Edits to a nanobody designed against an iron-sulfur cluster assembly accessory protein

The target was an iron-sulfur cluster assembly accessory protein from Cyanobacteriota.

Target sequence: MTVRLSPTAAREIERQRTVRDRPNSLVHLSVRTGGCSGLYYVMDLVDTAAEGDRICYSGNLTIAIDASSTSYLENLALDYGEDLMGGSFRFQNPQAIQHCSCGHSFKTASD

Starting nanobody sequence, numbered sequentially: QVQLVESGGGLVQAGGSLRLSCAVSGRTFSISNVGWFRQAPGKEREFVAGINLYGGSTYVADSAKGRFTISRDNAKNSVYLQMDSLKPEDTALYYCAANNKIAVGFPPPEDEYDYWGQGTQVTVSS

All structures and binding effects were computed rather than measured, and may not hold in an experiment.

1. The first variant changed E to W at binder position 112, in CDR3. The glutamate had rested against target R32 and Y40, forming a salt bridge and a hydrogen bond, respectively. The calculation strongly disfavored the edit, and the starting design was retained. No reliable complex emerged, possibly because a bulky, neutral indole could not replace the charge pair.

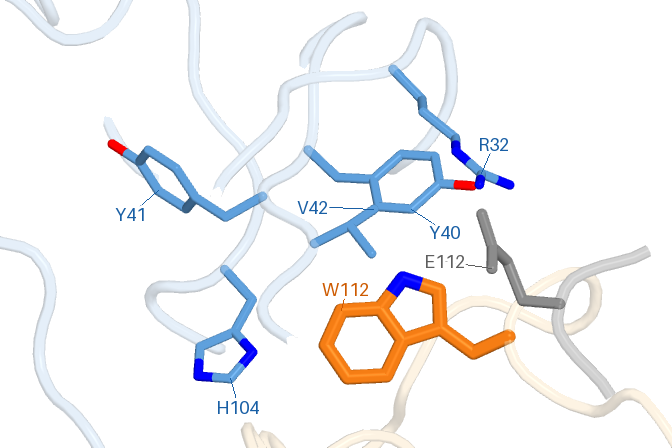
E to W at position 112 near target R32 and Y40, with the old side chain gray, the new one orange and target residues blue. Each close-up shows one of several predicted models, with close polar atoms joined by dashes; the text follows the consensus of the predictions, so the two can differ.

2. This variant combined R to T at position 27 (CDR1) with A to F at position 103 (CDR3). R27 had no persistent contact, whereas A103 touched target M43 and F91 and paired backbones with M43. The edits were predicted to be neutral and were not kept. F103 additionally reached target Y41, F89 and H104, but binder V104 lost its hydrogen bond to H104, perhaps offsetting the added packing.

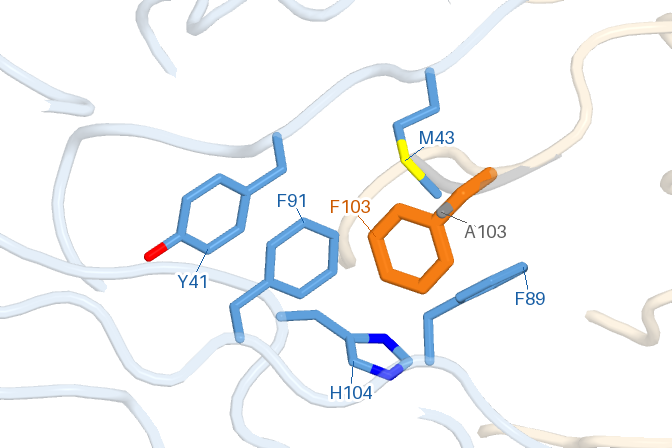
A to F at position 103, among target Y41, M43, F89, F91 and H104.

3. CDR3 received I to L at position 102 and G to P at position 105. I102 had contacted target Q16, M43 and L45 and paired backbones with M43, as G105 had with target Y41. Predicted to boost binding, this variant became the best design so far. L102 kept its predecessor's contacts and added target D44. P105, lacking an amide hydrogen, gave up the Y41 bond and lay against target Y40 and H104. Better packing or a stiffer loop may have outweighed this and other lost contacts, although neither edit was tested alone.

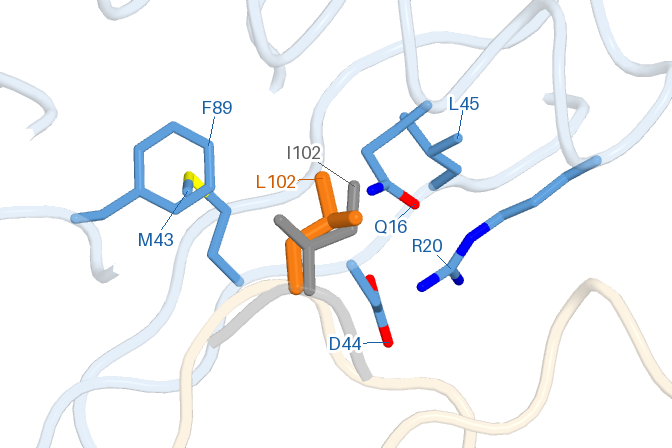
I to L at position 102, with target Q16, M43, D44 and L45.

4. The edit was V to T at position 104, whose backbone hydrogen-bonded to target H104. Predicted binding was essentially unchanged, so valine stayed. Threonine preserved the bond and touched target V42. Its similar shape probably made it an even exchange.

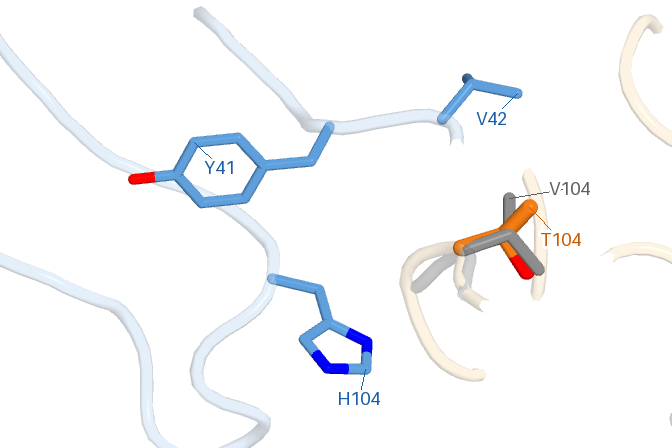
V to T at position 104, beside target Y41, V42 and H104.

5. S to D at position 32 (CDR1) accompanied V to D at position 104. S32 had grazed target R20, and V104 had bonded through its backbone to target H104. The pair was predicted to be deleterious and was dropped. D32 formed a salt bridge with R20 and D104 kept the bond, but binder P105 lost its packing against H104. The cost of shedding water from the carboxylates may have exceeded any gain.

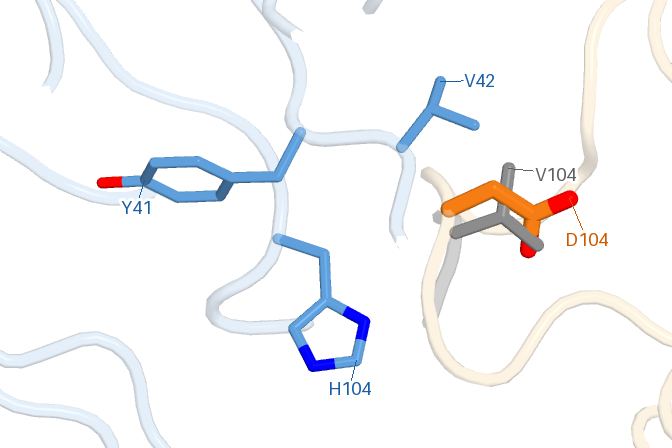
V to D at position 104, beside target Y41, V42 and H104.

6. This variant carried F to L at position 29 (CDR1) and L to F at position 102. F29 had leaned on target V19, and L102 on target Q16, M43, D44 and L45. The edits were predicted to diminish binding greatly and were discarded. L29 only brushed V19, while F102 left Q16 and reached target I13, R20 and F89. Binder K101 approached the likewise positive target R32, suggesting that the ring displaced the loop, though the edit at position 29 may have contributed.

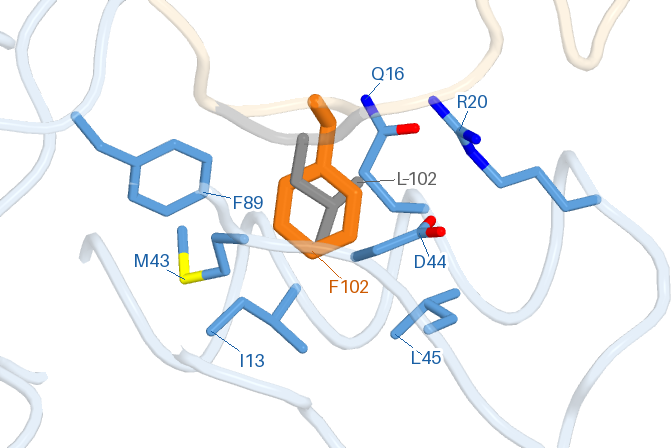
L to F at position 102, with target I13, R20, M43, L45 and F89.

7. S to V at position 32 was paired with S to Q at position 57 (CDR2). The serines had lightly touched target R20 and M85, respectively. The calculation showed no clear preference, and both serines remained. V32 made no lasting contact and Q57 stayed marginal. New contacts from binder I31 to target R20 and binder Y54 to target E12 perhaps balanced the loss of binder F29 packing against target V19.

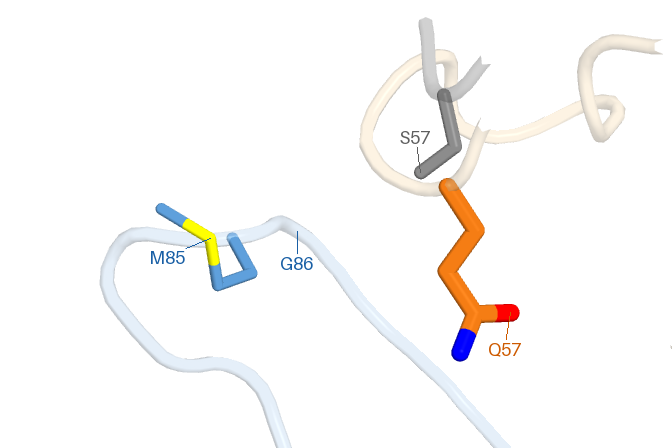
S to Q at position 57, near target M85 and G86.

8. S to F at position 57 enlarged a residue that had skimmed target M85. The edit was predicted to be neutral and was not adopted. The ring did settle against M85, which suggested that packing there added little.

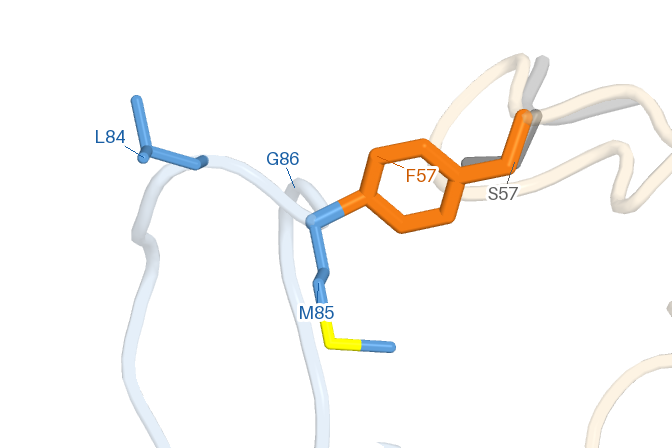
S to F at position 57, near target L84, M85 and G86.

9. The edits were R to P at position 27 and L to G at position 102. In the best design so far, R27 hydrogen-bonded to the backbone of target R20, and L102 sat among target Q16, M43, D44 and L45. The variant was heavily disfavored by the calculation and set aside. It could not be placed reliably on the target. Glycine probably removed central packing and loosened CDR3, although proline may also have disturbed CDR1.

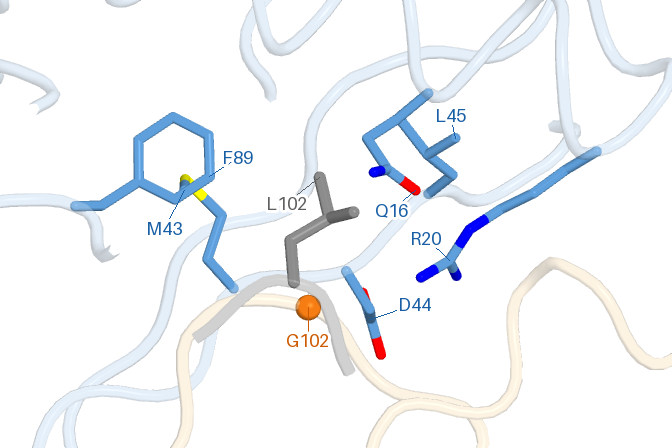
L to G at position 102, overlaid on the earlier design's pose, with target Q16, M43 and L45.

10. G to S at position 55 (CDR2) came with D to E at position 111 (CDR3). G55 had grazed target M85 and G86, while D111 had no consistent partner. The calculation favored this variant, making it the best design so far. S55 only brushed M85, and E111 only brushed target Y40, so the contacts did not explain the gain.

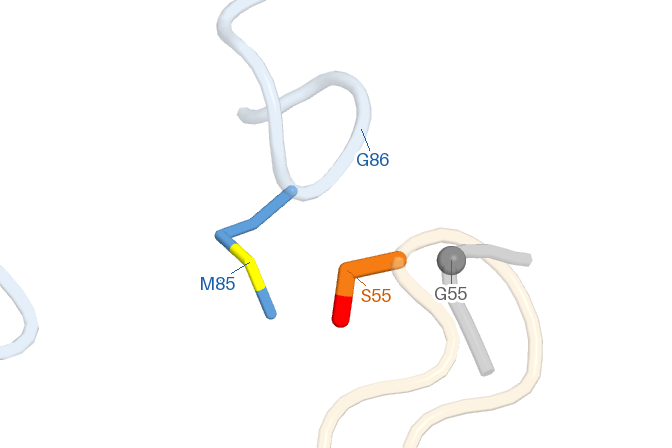
G to S at position 55, near target M85 and G86.

11. L to A at position 102 shortened the side chain lying against target Q16, M43, D44 and L45. This was predicted to diminish binding, and leucine was kept. Alanine retained only the backbone bond and packing with M43, implying that leucine's longer hydrophobic reach mattered.

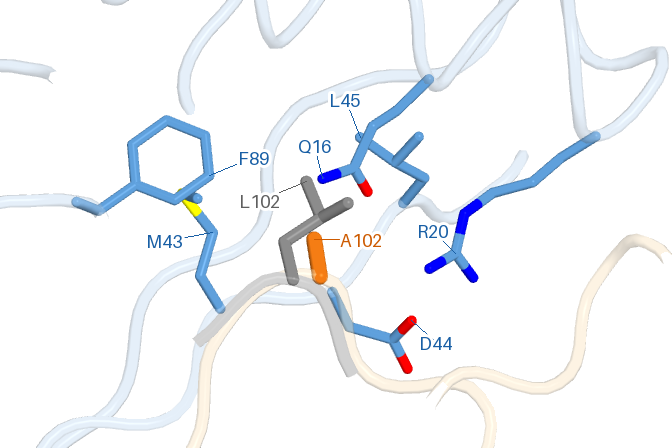
L to A at position 102, with target Q16, M43, D44 and L45.

12. L to H at position 102 placed an imidazole among those same target residues. The edit was predicted to be highly deleterious and was rejected. No dependable binding geometry was found. A flat, polar ring plausibly fitted poorly beside the nonpolar target M43 and L45.

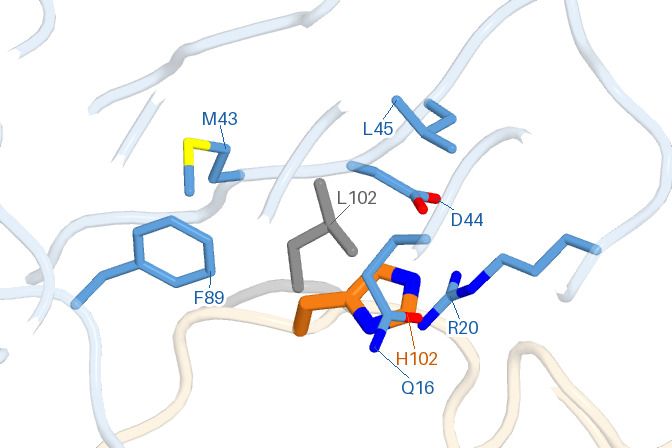
L to H at position 102, overlaid on the earlier design's pose, with target Q16, M43 and L45.

13. This variant joined S to W at position 55 with V to S at position 104. S55 had scarcely met target M85, and the V104 backbone had bonded to target H104. Predicted binding fell sharply, and neither edit was kept. W55 touched target S88 and hydrogen-bonded to the backbone of target G87. S104 kept its bond, but binder P105 no longer rested against H104. Crowding by tryptophan or a looser CDR3 could have been responsible.

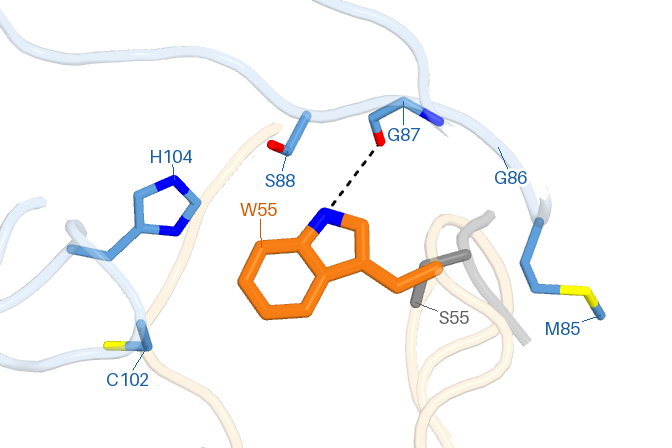
S to W at position 55, near target M85, G87 and S88.

14. CDR3 received N to P at position 100 and P to S at position 105. The N100 backbone had bonded to target R20, and P105 had contacted target Y40 and H104. Disfavored by the calculation, the variant was dropped. P100 preserved the bond, but S105 retained only Y40, and binder L102 lost target D44. Relocating the proline may have unfavorably reshaped the loop.

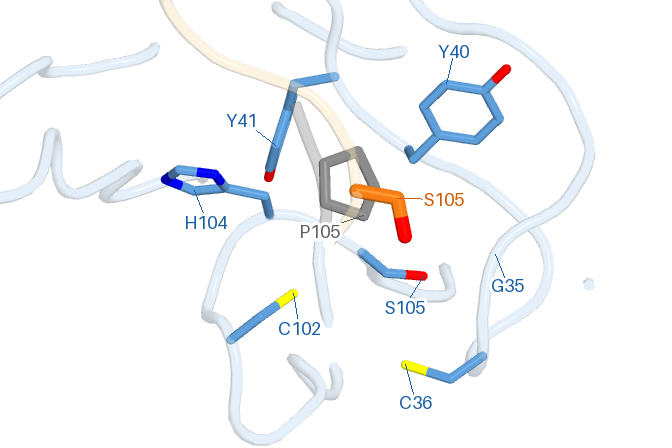
P to S at position 105, near target Y40, Y41 and H104.

15. F to W at position 106 (CDR3) accompanied E to D at position 112. F106 had grazed target C102, and E112 had engaged target R32 and Y40. The pair was predicted to be deleterious and was not retained. W106 remained marginal, while D112 kept the salt bridge and Y40 contacts but stopped packing against R32. The shorter acid may have fitted less well, though its effect was not isolated.

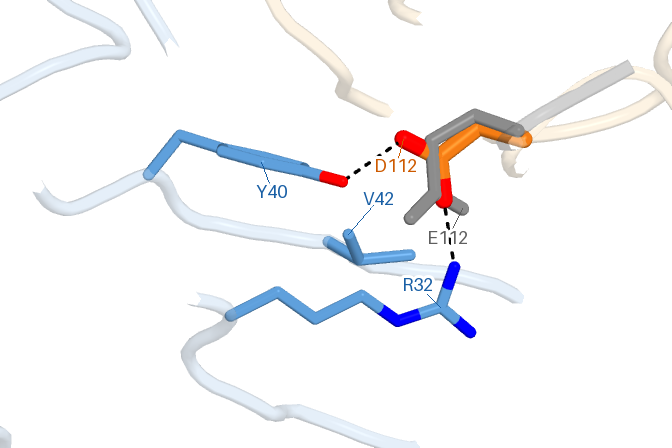
E to D at position 112, with target R32, Y40 and V42.

16. I to Y at position 31 replaced a CDR1 residue with no stable target contact. The edit was predicted to be beneficial and entered the best design so far. Y31 lay against target V19 and R20, while binder S30 lost its packing with R20. The broad ring probably covered the valine and the arginine's aliphatic stem well enough to outweigh a new approach of binder D114 to the likewise negative target D44.

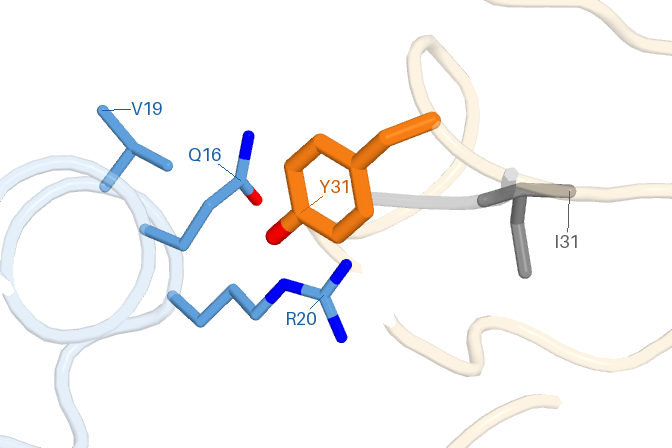
I to Y at position 31, near target Q16, V19 and R20.

17. E to R at position 112 reversed the charge of the residue engaging target R32 and Y40. A large loss of binding was predicted, so glutamate stayed. R112 still touched and hydrogen-bonded to Y40, but its positive charge beside R32 likely turned attraction into repulsion. Contacts from binder Y31 to target V19 and binder Y54 to target Y80 also disappeared.

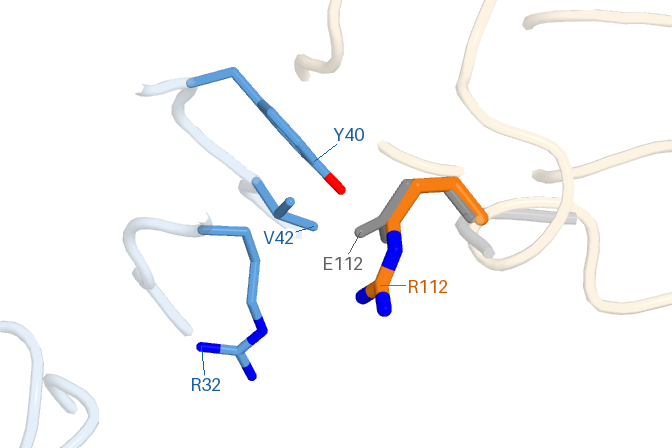
E to R at position 112, with target R32, Y40 and V42.

The overall best design was variant 16, which carried Y31, S55, L102, P105 and E111. The calculation strongly favored it over the start and modelled its interface with confidence.

Final sequence: QVQLVESGGGLVQAGGSLRLSCAVSGRTFSYSNVGWFRQAPGKEREFVAGINLYSGSTYVADSAKGRFTISRDNAKNSVYLQMDSLKPEDTALYYCAANNKLAVPFPPPEEEYDYWGQGTQVTVSS

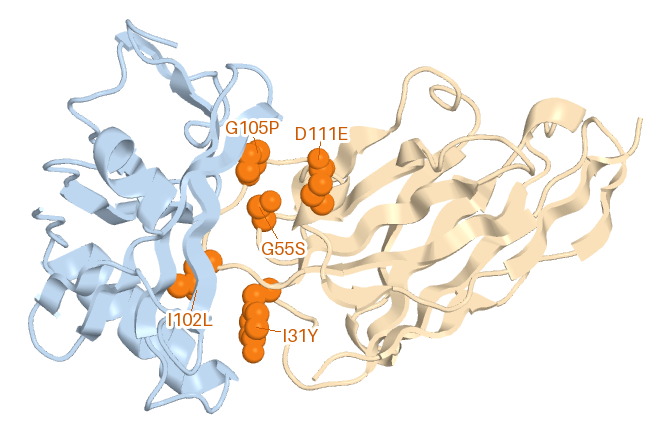
The final complex, with the target pale blue, the binder pale orange and side chains differing from the start as orange spheres.

The predictions favored an interface carried by CDR3, with binder positions 102 and 103 pairing backbones with target M43. Position 102 suited a medium-sized aliphatic side chain, with leucine favored together with proline at 105 against target Y40 and H104. Position 112 suited glutamate, which met target R32 and Y40, and position 31 suited tyrosine over target V19 and R20. Valine or threonine served at 104, whereas extra bulk at 57 or 103 brought no evident gain. The predictions argued against small or ring-bearing residues at 102 and against removing or reversing the charge at 112. On the weaker evidence of paired edits, they also disfavored tryptophan at 55 and aspartate or serine at 104.